Client: A tryptophan stands out on one helix of my target, IMP dehydrogenase from an Acidobacteriota bacterium, possibly just one domain of it. The target sequence is: MMNKTIGSLVDGRETYHVDSALSIREASRYMTDRRVGAVAVLEGDRLAGVISERDIMGRVVAAGRDLDQTRVRDVMTRDLVVAHVDDSHEDGLRMMKQAGCRHLPVVQGDRLVGMVSQRDLLQIDLTEKDEEIRWLNAYIHFIPPVREGTS

My starting design is a 71-residue minibinder: MSEEEKEELIEEIIESKERQKPRLFNLFIKLLKEKGIYDYYTKEEIEEYFEFFFKMMKKRKVEEFKEYLNQ

Folding the sequences together gives this model.
Amino acid sequence: MMNKTIGSLVDGRETYHVDSALSIREASRYMTDRRVGAVAVLEGDRLAGVISERDIMGRVVAAGRDLDQTRVRDVMTRDLVVAHVDDSHEDGLRMMKQAGCRHLPVVQGDRLVGMVSQRDLLQIDLTEKDEEIRWLNAYIHFIPPVREGTS
Amino acid sequence: MSEEEKEELIEEIIESKERQKPRLFNLFIKLLKEKGIYDYYTKEEIEEYFEFFFKMMKKRKVEEFKEYLNQ
Repeated sequence: MMNKTIGSLVDGRETYHVDSALSIREASRYMTDRRVGAVAVLEGDRLAGVISERDIMGRVVAAGRDLDQTRVRDVMTRDLVVAHVDDSHEDGLRMMKQAGCRHLPVVQGDRLVGMVSQRDLLQIDLTEKDEEIRWLNAYIHFIPPVREGTS
Repeated sequence: MSEEEKEELIEEIIESKERQKPRLFNLFIKLLKEKGIYDYYTKEEIEEYFEFFFKMMKKRKVEEFKEYLNQ
């Protein structure tokens, strides 16, 4: 069994990102082509924000803004909560709950190394809890089920 | 990774498991009840058996982490 850190989830995965000047139409196409619900927003090499499907739905579509005239920088989330590579999946889920978000940029030091979704972290959580049930069931089988009549 | 960093991560693993202890105890009780054997144990036996399981689980998670570092 492997110890699962957030860093291990993003290791070897491409970090999808867009420039802050991209239009929302272009960013939406980028996200759709890559089947991701959020991407990091960069200005040069600097992590400037995160843009999510939720941001687009609420701040662009529901707000009636033009897809071609609205830029990512106009609607992106700037007040970032980030996960560190050594954080556990539980830490990530707690951060997401506290921040009200479903995606976290992942950093090592000050370098962006990936992005995790709530779905990613919940899958680890379910796998870990399934292991706990299996261990407890095996343990219960091993301990004496009844003391009466045993030597 | 420095020895200090390794020790910090091990402590984080232990602390994470300690936070889960009440939920794991409730799961243990639930499984005993589902198997129809809960009433064959005293309260003291249930607590003793769970404490041993929990200690073993923490030890196993730490050992798995140490094995990972040695790869």

How do they meet?

Consultant: Every structure and verdict on binding here is computed, with nothing measured. The tryptophan is the target's Trp135, part of a hydrophobic face with Ile133, Leu136, Tyr139 and Ile140. Both binder helices lie against it, with Phe28 from the first and Phe53 from the second. Elsewhere the site is rich in acids, including Asp86, Asp87, Asp91, Glu128 and Glu132.

Client: Does L9K+E12N+F65R leave binding intact?

Consultant: Yes, and predicted binding improves, making this the current lead. Leu9 rests against target Asp86, whereas Lys9 forms salt bridges with Asp87 and Asp91. Phe65 hardly reaches the target, but Arg65 pairs with Asp91 and hydrogen-bonds to Asp86's backbone. Asn12 removes a negative charge nearby. Charge complementarity probably helps, though no single edit can take the credit.

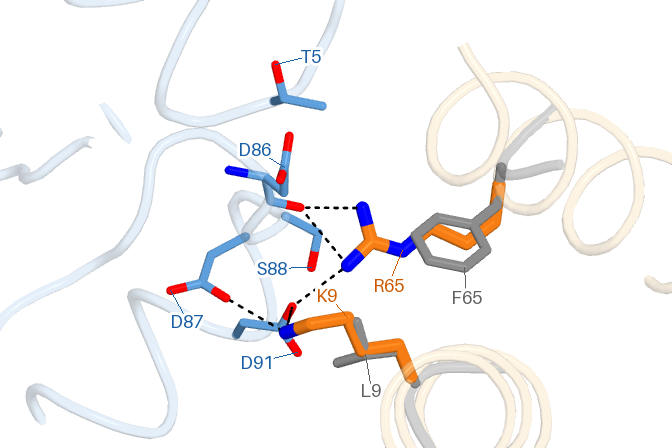
F65R and L9K near target Asp86, Asp87 and Asp91, with the old binder overlaid on the new pose; old side chains are gray, new ones orange and target residues blue. Only one of the repeated predictions is pictured each time, with dashes for its possible hydrogen bonds; the description keeps to bonds found in a majority of the models.

Client: How does R23F+L27Q+K35N+F52D affect the thermodynamic favourability of binding?

Consultant: It goes up in the prediction, and this variant becomes the current lead. Arg23 pairs with target Glu132 but sits beside the like-charged Lys129. Phe23 instead lies against Ile133, plausibly trading repulsion for hydrophobic contact. Gln27 keeps Ile133 but loses Leu136, Asn35 stays on Ile140, and Asp52 largely releases Tyr139. Further off, binder Asn12 gains hydrogen bonds to target Asp91 and Arg94, and binder Glu15 pairs with Arg94.

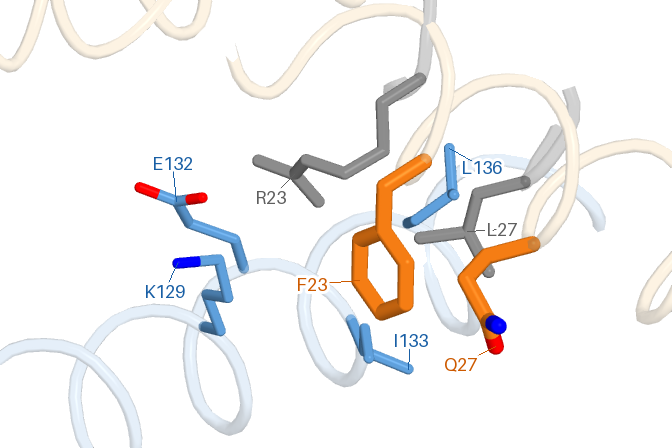
R23F and L27Q beside target Lys129, Glu132, Ile133 and Leu136.

Client: How does L31I+R65M+Y68F alter recognition of the target?

Consultant: Predicted recognition worsens. Ile31 keeps target Leu136 and Asn137 and adds Ile140. However, Met65 loses arginine's hold on Asp86 and Asp91, and Phe68, lacking a hydroxyl, drops its hydrogen bond to Asp86. The links made by binder Asn12 and Glu15 also go. These polar losses seem the likelier cause.

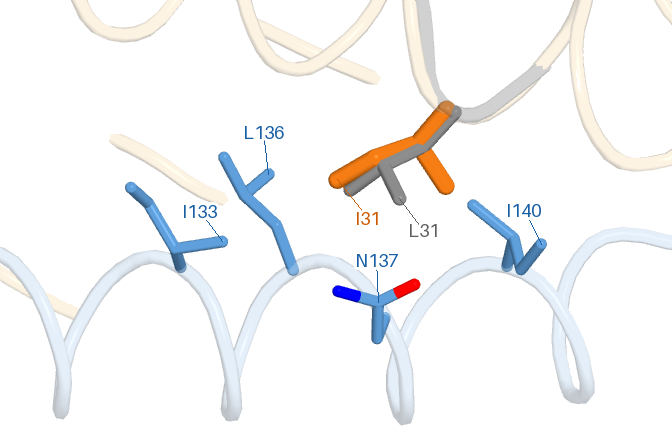
L31I among target Ile133, Leu136, Asn137 and Ile140.

Client: Is Q27H+L31R+F53S+R65V a favourable change?

Consultant: No, it is predicted to be highly unfavourable. No reliable pose emerges, so I can only reason from the old contacts. Arg31 brings charge to where leucine meets target Leu136, Ser53 removes the ring against Trp135, Leu136 and Tyr139, and Val65 cannot pair with Asp91. His27 replaces a neighbour of Ile133.

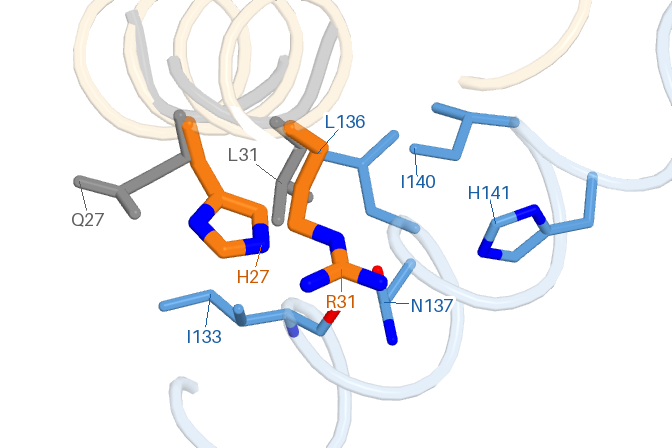
L31R and Q27H near target Ile133, Leu136 and Ile140, with the variant overlaid on the earlier pose.

Client: Will the target be bound less tightly after E15H+R19Y+L31F+Y40F?

Consultant: Yes, far less tightly, by prediction. His15 loses the salt bridge to target Arg94, and binder Lys9 lets go of Asp91. Tyr19 makes no lasting contact, and Phe40 only skims the loop around target Val146. Phe31 reaches further than leucine, adding Ile133 and Ile140, so broader contact alone guarantees nothing.

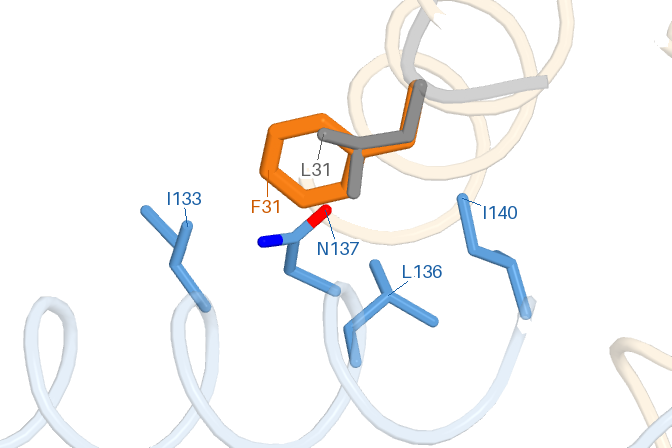
L31F against target Ile133, Leu136, Asn137 and Ile140.

Client: Explain what K17Q+L31E+I37N does to binding.

Consultant: It severely impairs predicted binding. Gln17 gives up lysine's salt bridges with target Glu128 and Glu132. Glu31 still meets Leu136 and Asn137 and adds Ile140, but a carboxylate among hydrophobic side chains probably pays dearly for shedding water. Asn37 loses a faint touch on Ile140.

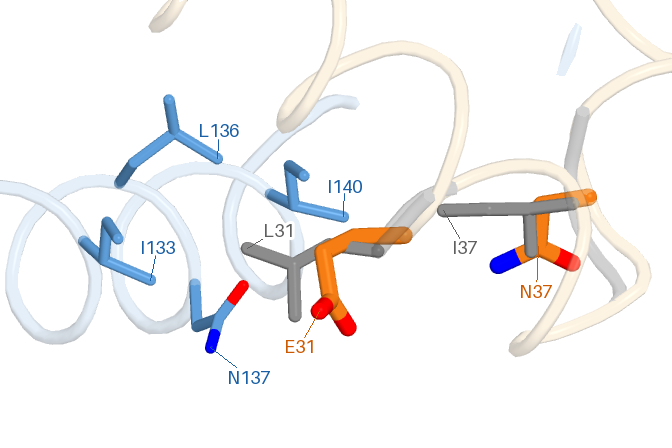
L31E and I37N near target Leu136, Asn137 and Ile140.

Client: Does binding survive S16Y+L32F+F53L+K61R intact?

Consultant: No, it weakens in the model. Tyr16 gains a hydrogen bond to target Asp125 and Phe32 stays on Ile140, but the smaller Leu53 loses Trp135. Arg61 trades Glu128 and Glu132 for Glu90, ending up beside the target's positive Lys4. Even a swap that preserves charge can change partners.

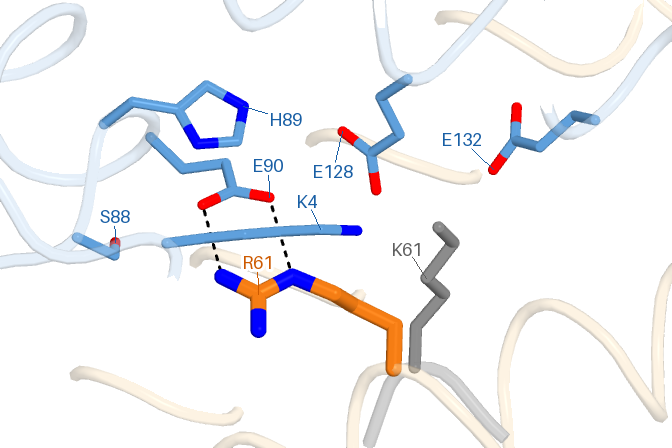
K61R with target Lys4, Glu90, Glu128 and Glu132.

Client: What happens to the energetics of binding with K9M+I13M+Y41F?

Consultant: Computed favourability goes down. Met9 lies against target Asp87 and Ser88 but cannot form lysine's salt bridges, a plausible cause. Met13, like isoleucine, only brushes Glu90. Phe41 extends its contact from Ile143 to Pro144 and Pro145, without rescuing the variant.

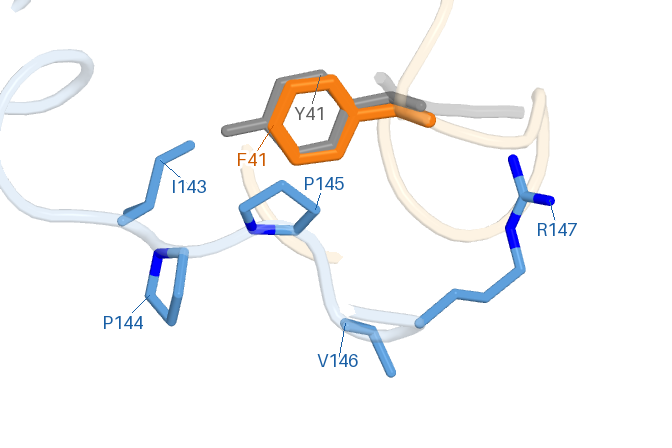
Y41F beside target Ile143, Pro144 and Pro145.

Client: Does K9H+N12Q+F23Y change how the binder recognises the target?

Consultant: Yes, modelled recognition worsens. His9, shorter and mostly neutral, touches target Asp87 without a salt bridge. The longer Gln12 loses asparagine's hydrogen bonds to Asp91 and Arg94, and Tyr23 loosens from Ile133. Binder Arg65 also parts from Asp91, so these conservative-looking edits appear to unravel the polar network.

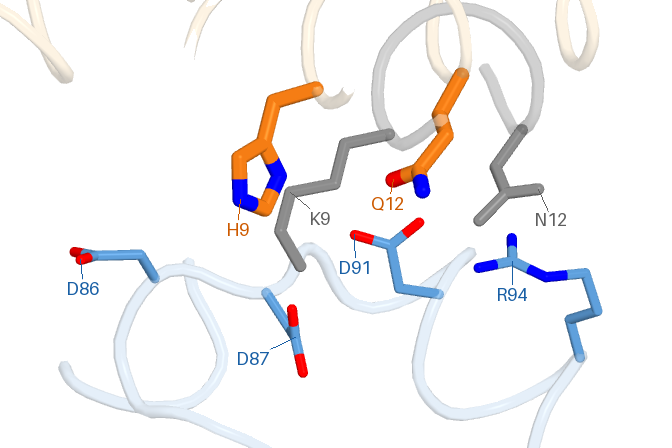
K9H and N12Q facing target Asp86, Asp87, Asp91 and Arg94.

Client: Could you say whether F23V+L24I+I37V+R60M is favourable?

Consultant: The prediction is unfavourable. Val23 no longer reaches target Ile133, and Ile24 only grazes Leu136, where leucine fits snugly. Those shorter, β-branched side chains probably leave gaps. Val37 remains marginal at Ile140, and Met60 keeps arginine's contact with Trp135.

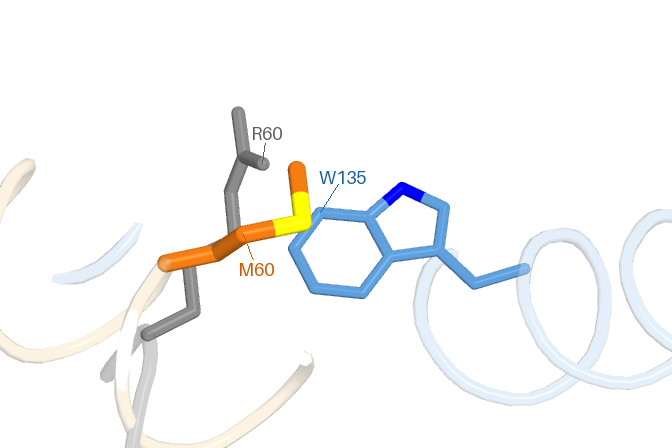
R60M beside target Trp135.

Client: Does L32F+Y40R+Y68H loosen the binder's grip?

Consultant: Yes, the expected grip is looser. Phe32 adds target Ile143 to Ile140, and Arg40 settles against Val146. His68, though, abandons Thr5 and the hydrogen bond to Asp86 for the target's Met2 and Asn3. Binder Asn12 and Glu15 lose their links too, but this happens in many variants that edit neither, so those links may simply be fragile.

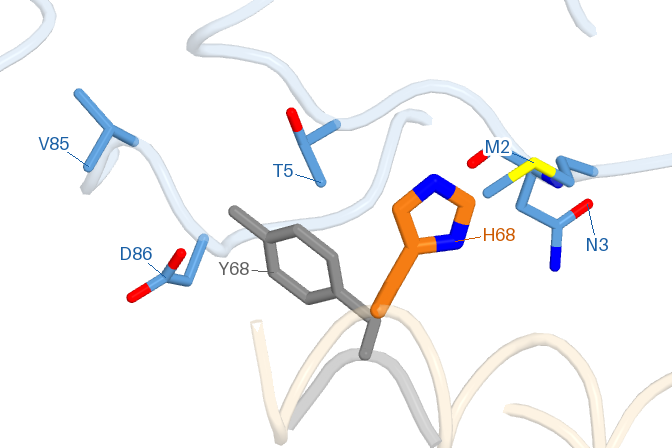
Y68H near target Met2, Asn3, Thr5 and Asp86.

Client: What does E15Y+F28V+L31F do to binding?

Consultant: Predicted binding is badly impaired, with no trustworthy pose to inspect. In the current lead, Phe28 spans target Leu136, Tyr139, Ile140 and Ile143, which valine is probably too small to do. Tyr15 also removes the charge facing Arg94, and Phe31 adds bulk at Leu136. Any of these could contribute.

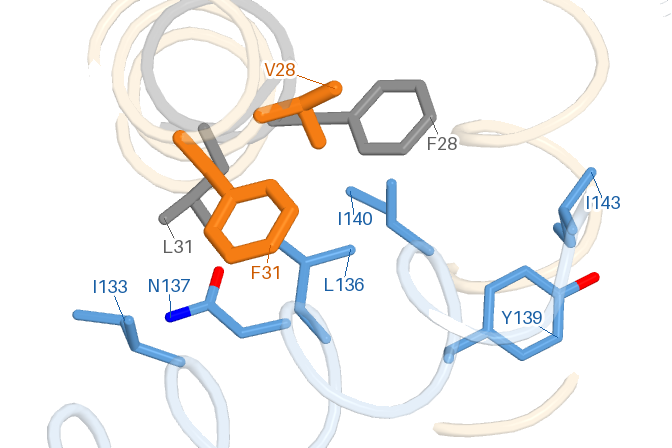
F28V and L31F with target Leu136, Tyr139, Ile140 and Ile143.

Client: Is binding preserved with M1N+E45R+Y49L+R60V?

Consultant: No, it is predicted to suffer. Leu49 keeps the backbone hydrogen bond to target Tyr139 and the contact with Ile143, but loses Pro144. Arg45 moves from Val146 to Glu148, Val60 stays on Trp135, and Asn1 remains marginal at Asp86. Binder Asn12 and Glu15 detach again, but the edited residues' contacts offer no clear explanation.

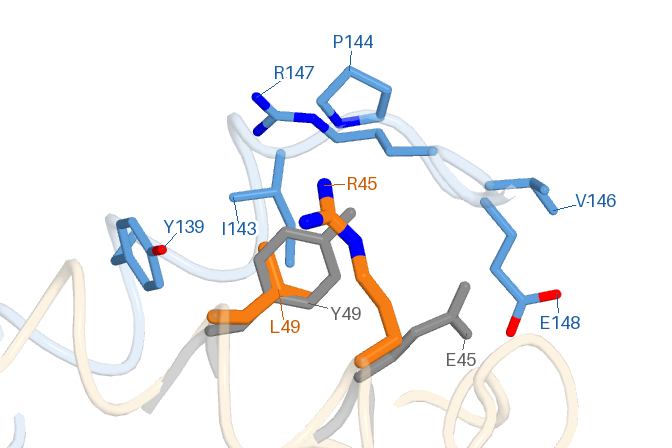
Y49L and E45R near target Tyr139, Ile143, Pro144 and Glu148.

Client: How does thermodynamic favourability respond to K9Q+L24F+L32V?

Consultant: It falls steeply in the model. Neutral Gln9 forfeits the salt bridges to target Asp87 and Asp91. Phe24 leaves Leu136 for the charged Lys129 and Glu132, and Val32 scarcely reaches Ile140. Charge pairing and hydrophobic fit erode together, which may explain the size of the drop.

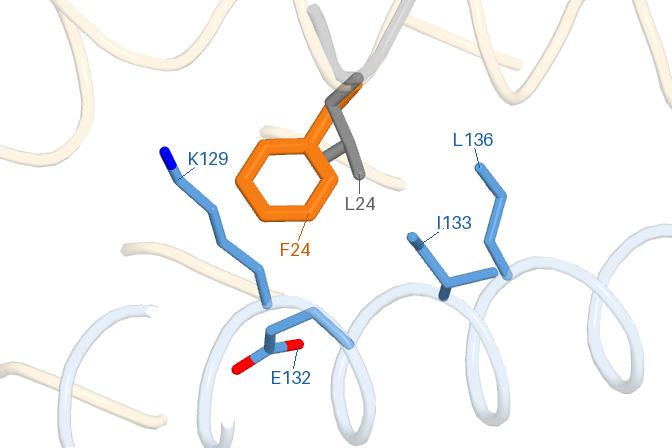
L24F among target Lys129, Glu132, Ile133 and Leu136.

Client: How is recognition altered by I29L+Y40K+E64K?

Consultant: Predicted recognition improves, and this variant is now the current lead. The contacts don't explain it: none of the new residues touches the target consistently, and Tyr40's slight contact with target Val146 disappears. Extra positive charge might suit the acidic site at long range, but that is conjecture.

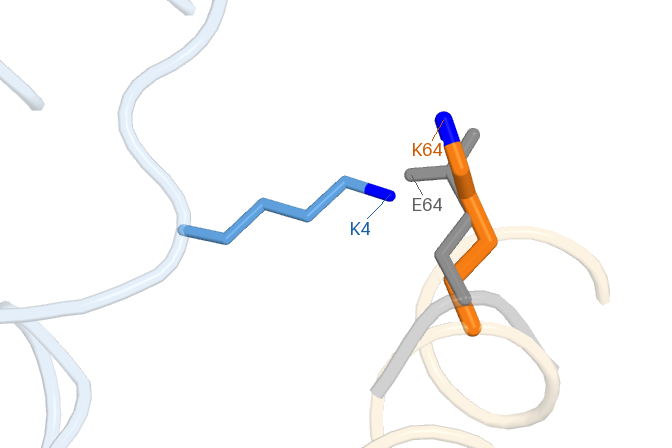
E64K shown with target Lys4.

Client: Would N12Q+F53L+R65F be favourable for binding?

Consultant: No, the model finds it strongly unfavourable and gives no dependable pose. The edits replace Asn12, which hydrogen-bonds to target Asp91, Arg65, which pairs with that same acid, and Phe53, which covers Trp135, Leu136 and Tyr139. Disturbing both regions at once is plausibly too much.

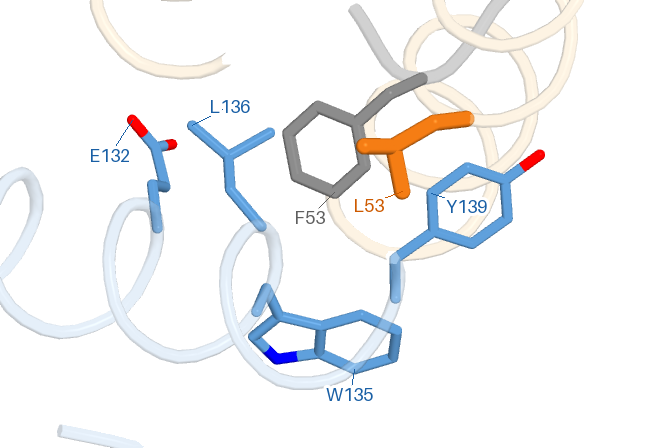
F53L with target Glu132, Trp135, Leu136 and Tyr139.

Client: Is the target held less tightly after N12Q+E15D+K17V+F23H?

Consultant: Yes, predicted binding is much weaker. Gln12 switches its hydrogen bond from target Asp91 to Arg94. Asp15 keeps the charge but loses Arg94, perhaps for lack of reach. Val17 gives up Glu128 and Glu132, and His23 comes away from Lys129 and Ile133.

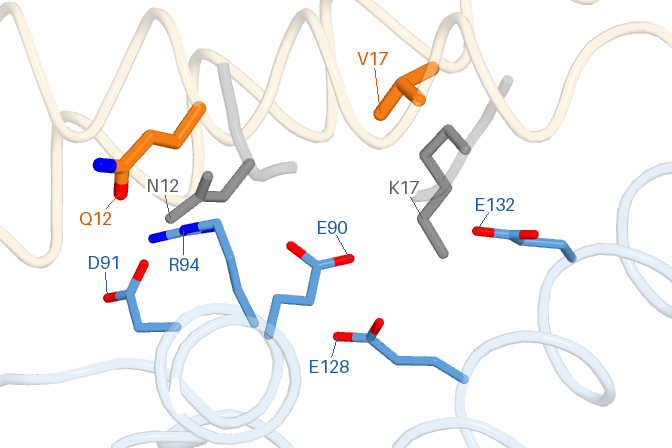
N12Q and K17V near target Asp91, Arg94, Glu128 and Glu132.

Client: Explain the effect of E47K+Y49P+K59E.

Consultant: Predicted binding is about unchanged, so the current lead stays. Positions 47 and 59 have no stable target contact before or after. Pro49 retains Ile143 and the hydrogen bond to target Tyr139, which uses the binder's backbone and so needs no tyrosine ring. Proline often disrupts helices, yet seems tolerated here.

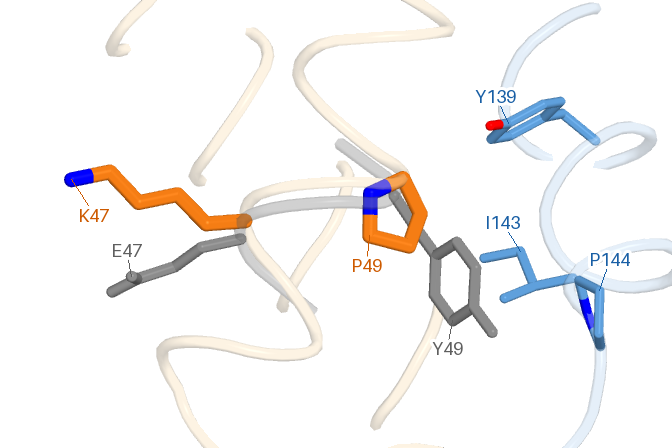
Y49P and E47K with target Tyr139, Ile143 and Pro144.

Client: Does K9Y+E45A+M57P leave binding intact?

Consultant: No, modelled binding is far worse, and the binder adopts a different pose. Tyr9 leaves target Asp87 and Asp91 for the loop from Pro144 to Val146, Ala45 lands on Gln118, and Pro57 loses methionine's contact with Glu132 and Trp135. Losing the charged anchor could be responsible, as could a proline distorting the second helix.

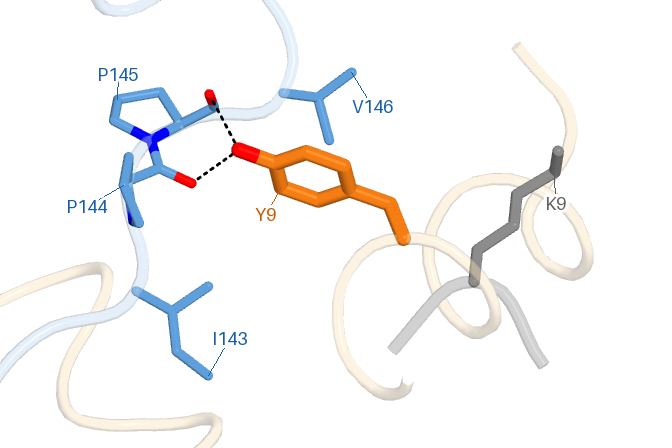
K9Y near target Pro144, Pro145 and Val146, with the old binder overlaid on the new pose.

Client: Which design is best overall?

Consultant: The one that accumulates L9K+E12N+F65R, R23F+L27Q+K35N+F52D and I29L+Y40K+E64K. Its predicted binding is far better than the starting design's, and its interface is modelled with confidence. Its sequence is: MSEEEKEEKIENIIESKERQKPFLFNQFLKLLKENGIYDKYTKEEIEEYFEDFFKMMKKRKVEKRKEYLNQ

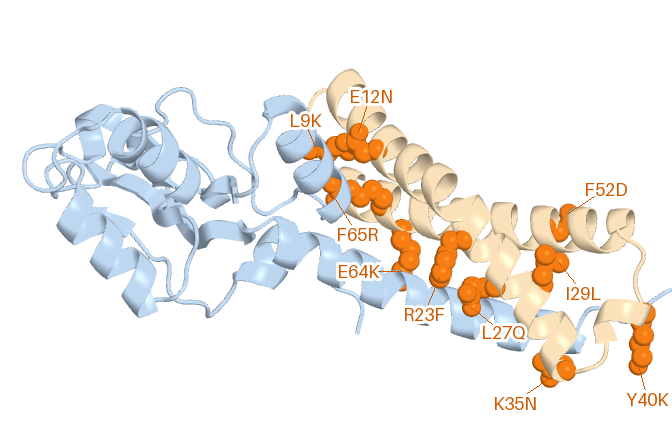
The final complex, with the target pale blue, the binder pale orange and side chains that differ from the start as orange spheres.

Client: So what does this target want from a binder?

Consultant: The predictions favour a close hydrophobic fit flanked by matched charges, though grouped edits make each position's role an inference. On the target's face from Ile133 to Ile140, they favour binder phenylalanines at 23, 28 and 53, leucines at 24, 31 and 32, and Met57 against Trp135.

For the target's Asp86, Asp87 and Asp91, they favour long positive side chains, Lys9 and Arg65, supported by hydrogen bonds from Asn12 and Tyr68. Binder Lys17 and Lys61 complement the acids around target Glu128, while binder Glu15 reaches target Arg94. Binder positions 47, 49 and 59 look more forgiving.

The predictions argue against neutralising those charged anchors, shrinking the central hydrophobic side chains or placing a charge at binder position 31.